# Mutating a nanobody against a HigA antidote protein

The target is an addiction module antidote protein of the HigA family, from Pseudomonadota.

Target sequence: MTRISNPPHPGETLREDVLPALGLTVTEAAAQLGVTRAALSRVLNGRAAISPEMALRIEGWLGIENGGRADLWLAEQLAYDLAQARAKGMPKVIRARA

Starting nanobody, numbered sequentially along the chain: QVQLQESGGGLVQPGGSLRLSCAASGFTSSDYTLYWVRQAPGEGREWVSVIYIYVGMIYYADSVKGRFTIARDNVKNTLYLLMDSLKSDDTAVYYCAAKKSIWLPNVELAHWGQGTQVTVSS

A model of the two together, with the target as the first chain:
């Protein structure tokens, strides 16, 4: 039986792995990414999604060969958002009819 | 507790094929990213392939694209690396690794197997 798990918010990876490995503060990382500290902090703390623009900034920042691919960061965000939505229960809809 | 055990290495001629296996236990598959990493004699570790189970995405290093295929058997909780068209510079110890981060360069927190030797020589 496969165990059900909760995908992490991609901000956790940035906060727990990326910033410490680079030795950067939130303020320094925000400057390098070209965003405000407040905008980055919301992502790091799981209060905001990684947008497509932010994902492209991360890709340019880290490089595609180092795990900075925008599609990967967006896929992790999608997995998190869908898991959260499913935990709230299925919305009421009818099956499509032609 | 995550535990990983590689097998299937050996001596093979150039152009040959080999299948590596990584038996995994003690982890929830949707919580981990799984890697194949190799280390040639006297060199640093080089990631080869990665599977992001919870998002269903797979990537390969440029040096192995089109020749290597990563696969997973959910029932056996086993990760495979199918290696075709092997070259002498594929000679290395191959490791299976698992961690909860999508960021490839930070593998210090990964759980590692003991490795399996692949030798490609005529």
């Amino acid at each position: 039986m496969t165990r059900i798990s909760n995908p992490p918010h991609p901000g956790e990876t940035l906060r727990e792995d990326v910033l410490p490995a680079l030795g950067l503060t939130v303020t320094e990382a925000a400057a390098q990414l070209g965003v405000t500290r407040a905008a980055l902090s919301r992502v790091l703390n799981g209060r905001a999604a990684i947008s497509p623009e932010m994902a492209l900034r991360i890709e340019g920042w880290l490089g595609i060969e180092n795990g900075g691919r925008a599609d990967l960061w967006l896929a992790e965000q999608l997995a998190y958002d869908l898991a959260q939505a499913r935990a709230k229960g299925m919305p009421k809809v009818i099956r499509a009819r032609a | 507790q995550v535990q990983l055990q590689e097998s299937g290495g050996g001596l093979v001629q150039p152009g040959g094929s080999l299948r590596l296996s990584c038996a995994a236990s003690g982890f929830t598959s949707s919580d981990y990213t799984l890697y194949w990493v190799r280390q040639a004699p006297g060199e640093g570790r080089e990631w080869v392939s990665v599977i992001y189970i919870y998002v269903g995405m797979i990537y390969y290093a440029d040096s192995v694209k089109g020749r290597f295929t990563i696969a997973r058997d959910n029932v056996k909780n086993t990760l495979y690396l199918l290696m075709d068209s092997l070259k002498s510079d594929d000679t290395a110890v191959y490791y299976c690794a698992a961690k909860k981060s999508i960021w490839l360069p930070n593998v210090e927190l990964a759980h590692w197997g003991q490795g399996t030797q692949v030798t490609v020589s005529s």

Every structure and binding outcome here comes from computation, not from experiment.

## 1. S30R, I102L, P105Y

With S30R in CDR1 and I102L and P105Y in CDR3, the modelled interaction gets weaker than in the starting design, which remains the running best. Originally, binder Ile102 rests against target Thr13, Leu72, Trp73 and Glu76, Pro105 meets target Asn66, and Ser30 grazes target Arg3 and Ser5. The mutant cannot be placed reliably, so its contacts are unknown.

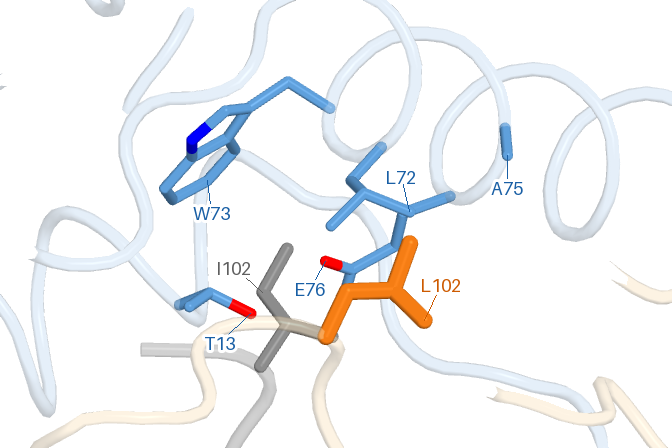
I102L, with the old side chain gray, the new one orange, and target Thr13, Leu72, Trp73 and Glu76 blue. Here and below, any dashes link polar atoms that lie close in one sampled model; a bond that most other predictions lack is treated as absent in the text.

## 2. I102P, L104I, P105E

The CDR3 mutations I102P, L104I and P105E weaken the modelled interaction. Besides altering binder Ile102, they replace the residues lying against target loop residues Gly67 and Asn66. No dependable pose emerges, though proline may restrict the shape of CDR3.

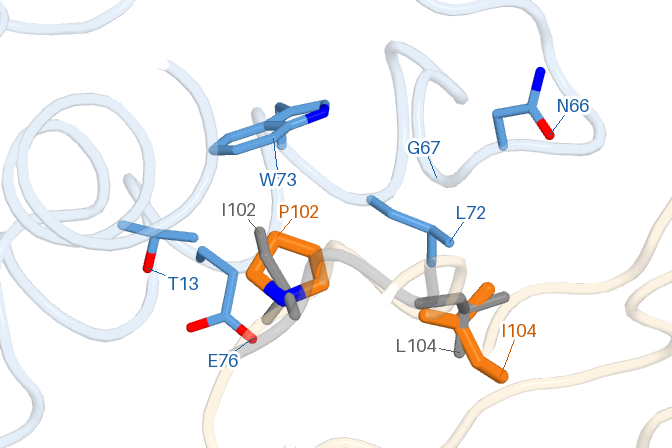
I102P and L104I with target Thr13, Asn66, Gly67 and Leu72.

## 3. T28E, S29Q, L109D

Combining T28E and S29Q in CDR1 with L109D in CDR3 makes the modelled interaction weaker. Binder Thr28 originally leans on target Arg3, Ser29 has no steady partner, and Leu109 brushes target Asp17. An aspartate near Asp17 could be repelled, but the new arrangement is too uncertain to confirm this.

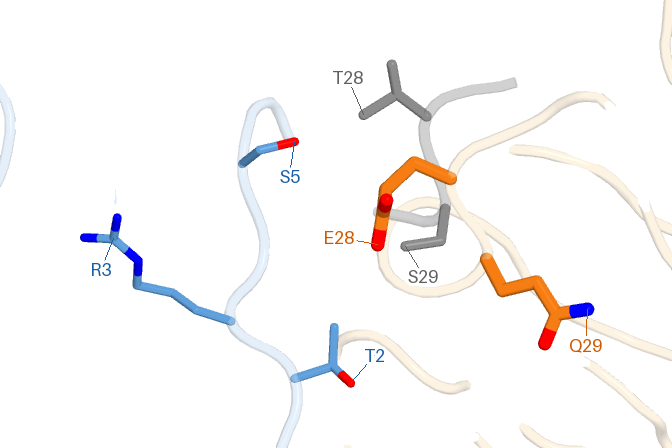
T28E and S29Q with target Thr2, Arg3 and Ser5.

## 4. Y54F, I102M, N106Y

With Y54F in CDR2 and I102M and N106Y in CDR3, the modelled interaction gets much weaker. Binder Tyr54 starts against target Pro8 and hydrogen-bonds to Glu76, while binder Asn106 skims target Asp17 and Ala21. Phenylalanine lacks the hydroxyl, and methionine is more flexible than isoleucine, but without a trustworthy pose the cause stays open.

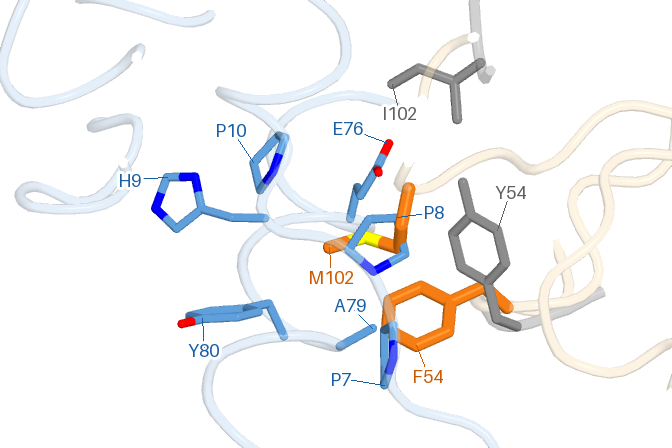
I102M and Y54F, laid onto the earlier design's pose, with target Pro8, Pro10 and Glu76.

## 5. S29E, W103Y, N106Y

S29E, W103Y and N106Y give a weaker modelled interaction. In the running best, binder Trp103 covers target Asp17, Val18, Ala21, Leu22, Leu62 and Gly67 and hydrogen-bonds to the Asn66 backbone. Tyrosine may be too small for this largely hydrophobic patch, although the mutant's placement is unresolved.

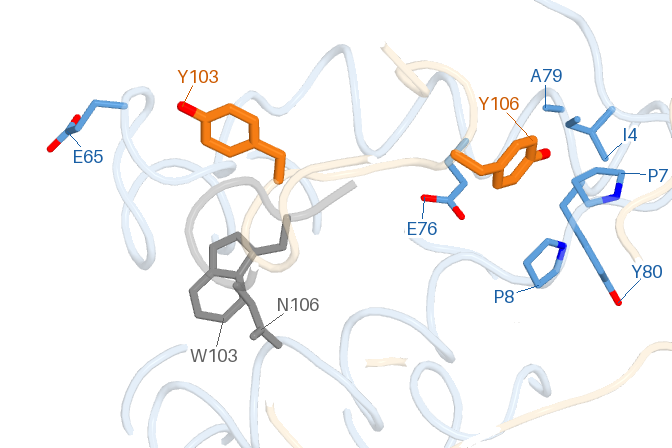
W103Y and N106Y, drawn with target Ile4, Pro8, Glu65 and Glu76.

## 6. S30N, D31Q, Y54G

With S30N, D31Q and Y54G, the modelled interaction gets stronger, and this design becomes the running best. Binder Asp31 hydrogen-bonds to target Ser5, whereas its replacement glutamine bonds to the target's Asn6 backbone and rests on Pro8. Binder Gly54 gives up the tyrosine's contacts with target Pro8 and Glu76, and Asn30 makes only glancing contact.

Elsewhere, framework Trp47 gains a hydrogen bond to target Asn66, and binder Lys99 a salt bridge to target Asp17. Binder Met57 leaves target Ala75, and Trp103 loses its hydrogen bond. Such scattered changes suggest that the whole nanobody settles differently.

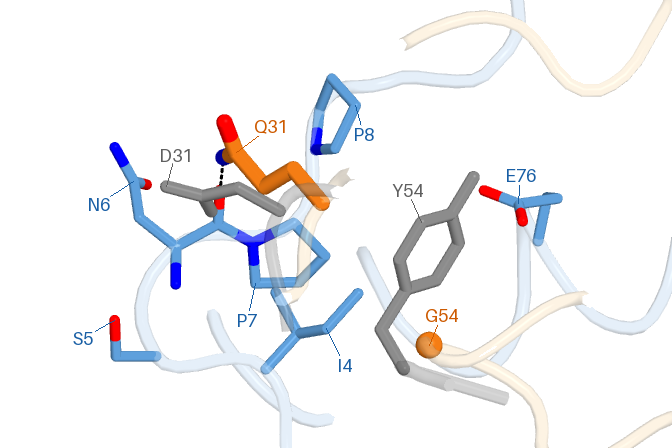
Y54G and D31Q with target Ser5, Asn6, Pro8 and Glu76.

## 7. Y32R, P105Y, L109N

Adding Y32R, P105Y and L109N strengthens the modelled interaction, and all three carry forward. Where binder Tyr32 has no stable partner, arginine reaches target Pro8 and forms a salt bridge with Glu76. Binder Asn109 replaces leucine's packing against target Asp17 with a hydrogen bond. Both plausibly suit these acidic residues, while binder Tyr105 touches target Asn66 less than proline does.

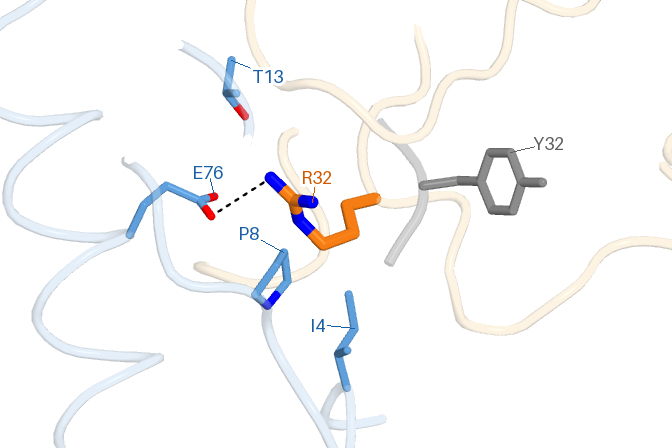
Y32R with target Ile4, Pro8, Thr13 and Glu76.

## 8. R32Y, I102P, N109K

The modelled interaction gets much weaker with R32Y, I102P and N109K. They remove the arginine paired with target Glu76, the isoleucine against target Leu72 and Trp73, and the asparagine bonded to target Asp17. No reliable pose shows which loss matters most.

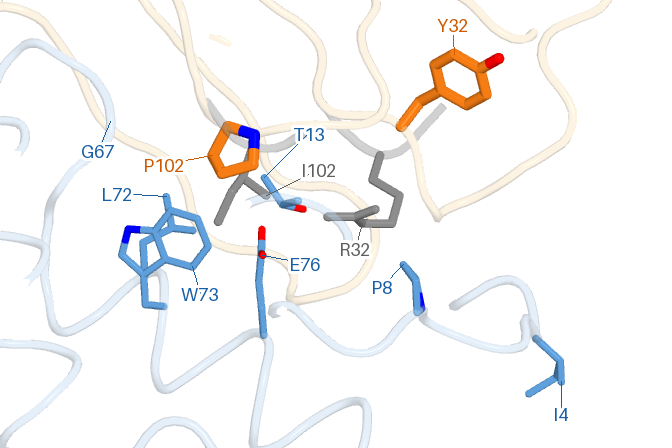
I102P and R32Y with target Pro8, Leu72, Trp73 and Glu76.

## 9. Y52V, Y59K, N109G

Y52V and Y59K in CDR2, together with N109G, leave the modelled interaction much weaker. In the running best, binder Tyr52 sits on target Leu72, and Tyr59 lies against target Arg69 while hydrogen-bonding to Asp71. The new contacts are uncertain, but lysine may be unwelcome beside Arg69, and glycine has no side chain to offer target Asp17.

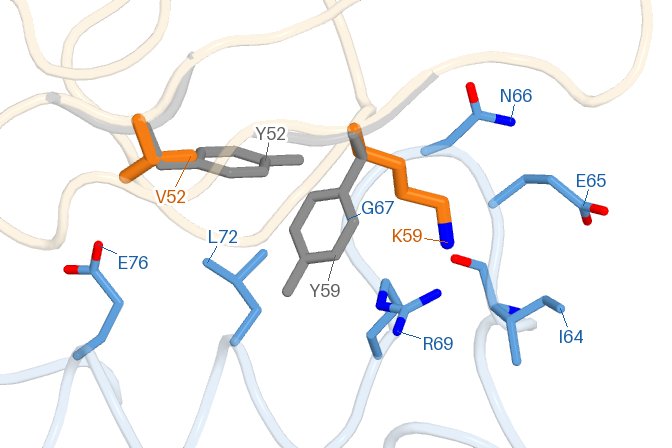
Y59K and Y52V, laid onto the earlier design's pose, with target Asn66, Arg69 and Leu72.

## 10. N30S, W103F, N106G

After N30S, W103F and N106G, the modelled interaction is much weaker. Binder Phe103 stays on the hydrophobic patch and touches target Asn66, but misses Leu22. Binder Gly106 loses asparagine's hydrogen bond to target Asp17 and its contact with Ala21, and binder Asn109 also lets go of Asp17. Position 30 is unengaged either way, so the CDR3 losses are the likelier cause.

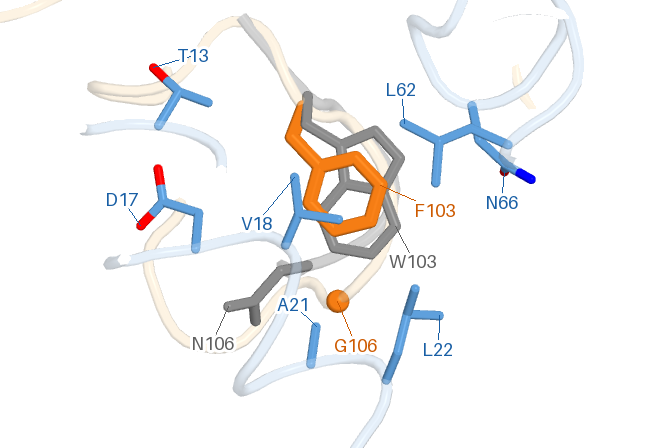
W103F and N106G with target Asp17, Ala21, Leu22 and Leu62.

## 11. I102P, W103F

Pairing I102P with W103F makes the modelled interaction much weaker. Binder Pro102 touches target Thr13 in place of Leu72, Trp73 and Glu76. Binder Phe103 picks up target Asn66 but loses Ala21 and Leu22. A new hydrogen bond from framework Trp47 to the target's Glu65 backbone apparently cannot offset the thinner packing.

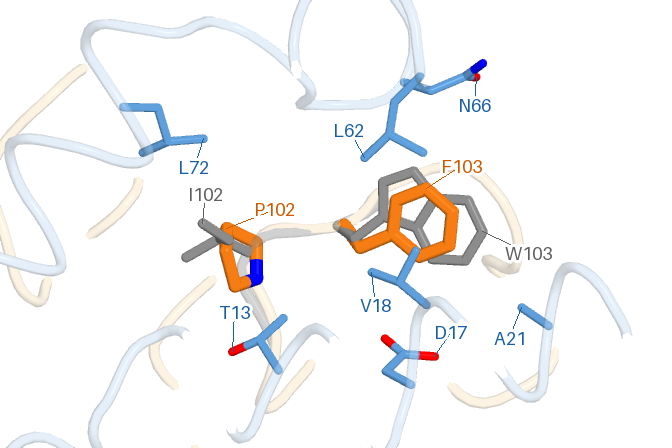
W103F and I102P with target Thr13, Val18, Ala21 and Leu72.

## 12. Y52Q, S101R

A much weaker modelled interaction follows Y52Q and S101R. Binder Ser101 fits against target Asp17 and hydrogen-bonds to it. Arginine offers a complementary charge but may be too long, while glutamine removes the ring resting on target Leu72. Both explanations are tentative because the mutant has no well-defined placement.

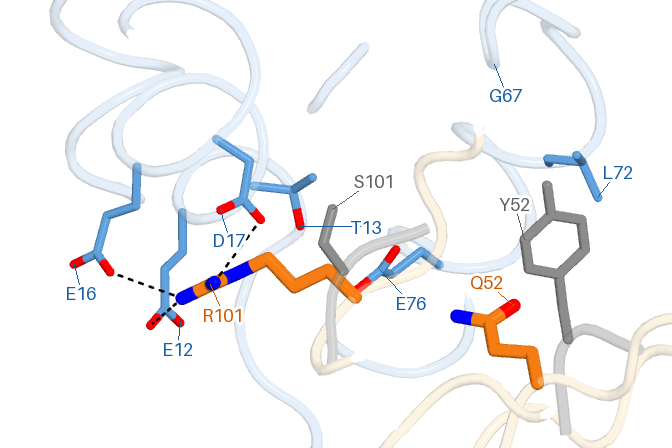
S101R and Y52Q with target Glu16, Asp17 and Leu72.

## 13. R32K, Y52W

With R32K and Y52W, the modelled interaction gets much weaker. The local contacts do not explain this: binder Lys32 keeps target Pro8 and the Glu76 salt bridge and adds Ile4, and binder Trp52 still meets target Leu72. However, binder Tyr59 loses target Arg69 and Asp71, perhaps displaced by the larger ring.

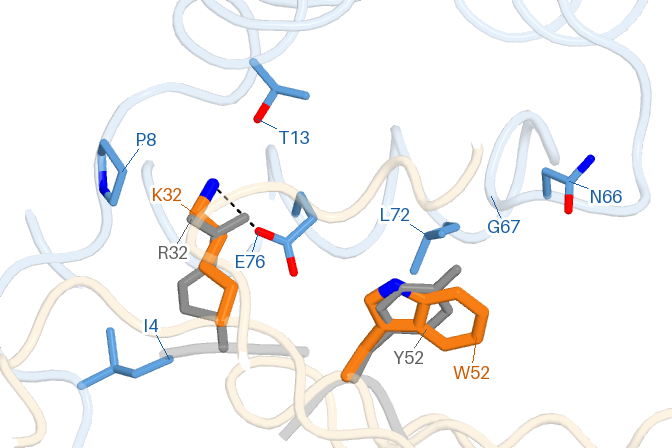
R32K and Y52W with target Ile4, Pro8, Leu72 and Glu76.

## 14. I102P, W103F, N109K

I102P, W103F and N109K weaken the modelled interaction greatly. This time most hydrophobic contacts survive, though binder Pro102 exchanges target Glu76 for Thr13. Binder Lys109 merely grazes target Pro20, and neither it nor binder Asn106 hydrogen-bonds to target Asp17. Those lost bonds may outweigh the new contacts from binder Trp47 and Ser101.

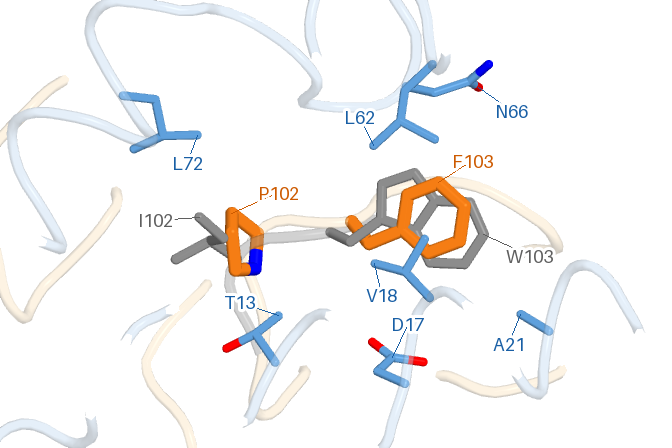
W103F and I102P with target Thr13, Asp17, Leu62 and Leu72.

## 15. N30R, G54Y

With N30R and G54Y, the modelled interaction gets stronger, making this the running best. Binder position 30, previously unengaged, now lays an arginine against target Pro8. Where glycine only brushes target Ile4, the restored tyrosine covers target Ser5, Pro7 and Pro8, without its original Glu76 bond.

Binder Arg32 gains packing against target Glu76 and hydrogen bonds to the Pro8 and His9 backbone, while binder Tyr59 loses its bond to target Asp71. Both removing and restoring Tyr54 accompany predicted gains, so its value may depend on its neighbours.

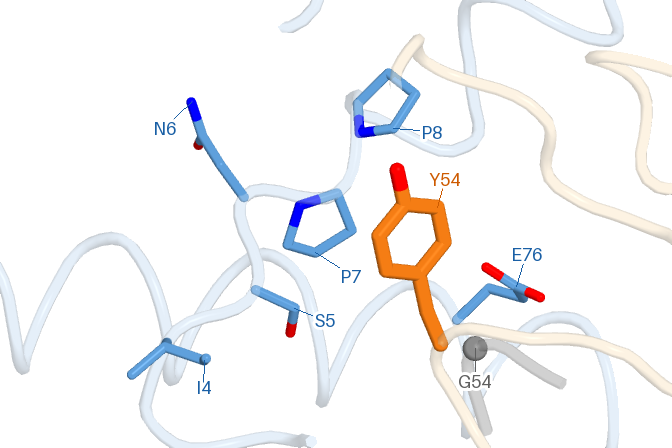
G54Y with target Ile4, Ser5, Pro7 and Pro8.

## 16. R30S, I102P, W103Y

R30S, I102P and W103Y make the modelled interaction much weaker, and none is kept. Binder Ser30 no longer reaches target Pro8, and Tyr103 loses target Asp17 and Leu22. Binder Pro102 loses target Pro10 and Glu76, along with isoleucine's backbone hydrogen bond to target Thr13, possibly because proline has no amide hydrogen to donate. Framework Trp47 also loses its bond to target Asn66.

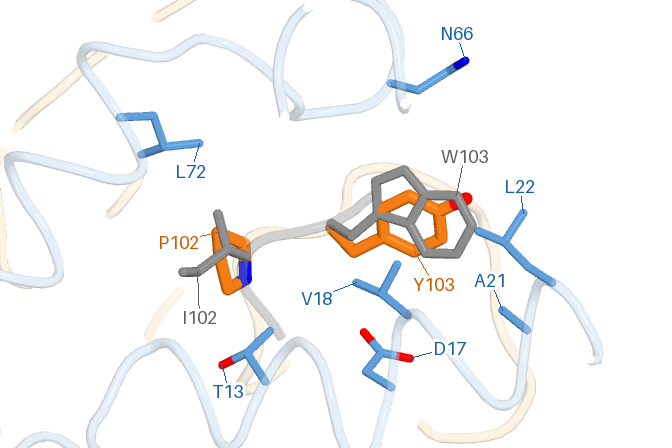
W103Y and I102P with target Thr13, Asp17, Leu22 and Leu72.

## The final design and what the predictions favor

Design 15 is the overall best, with a modelled interaction much stronger than the starting one. Its net mutations are S30R, D31Q, Y32R, P105Y and L109N.

Final sequence: QVQLQESGGGLVQPGGSLRLSCAASGFTSRQRTLYWVRQAPGEGREWVSVIYIYVGMIYYADSVKGRFTIARDNVKNTLYLLMDSLKSDDTAVYYCAAKKSIWLYNVENAHWGQGTQVTVSS

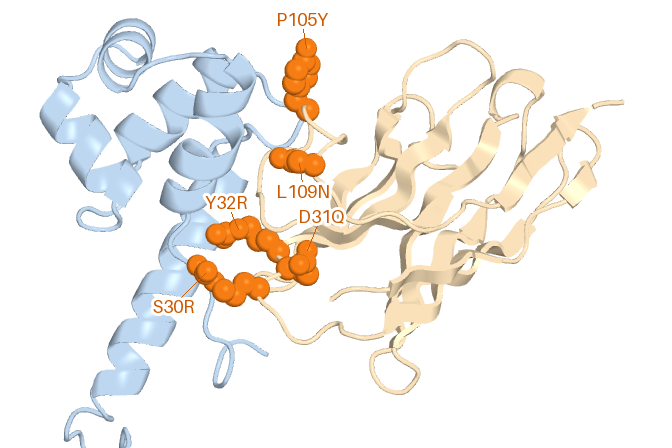
The final complex, with the target pale blue, the binder pale orange and side chains that differ from the start as orange spheres.

The predictions favor a hydrophobic centre in CDR3: Ile102 against target Thr13, Leu72 and Trp73, and Trp103 across target Val18, Ala21, Leu22 and Leu62. Beside it, target Asp17 takes a salt bridge from binder Lys99 and hydrogen bonds from the short polar side chains of Ser101, Asn106 and Asn109.

Around this centre, they favor binder Arg32 bridging target Glu76 and the nearby loop backbone, with the bulky Arg30 and Tyr54 covering target Pro8. Binder tyrosines 52 and 59 rest on target Leu72, while binder Trp47, Leu104 and Tyr105 surround target Asn66.

The changes to avoid are replacing binder Ile102 or Tyr52, shrinking Trp103, and putting arginine at 101 or a charge at 109. Every design containing one of these is predicted to bind more weakly, although the mutations always come in groups, so each one's share remains an inference.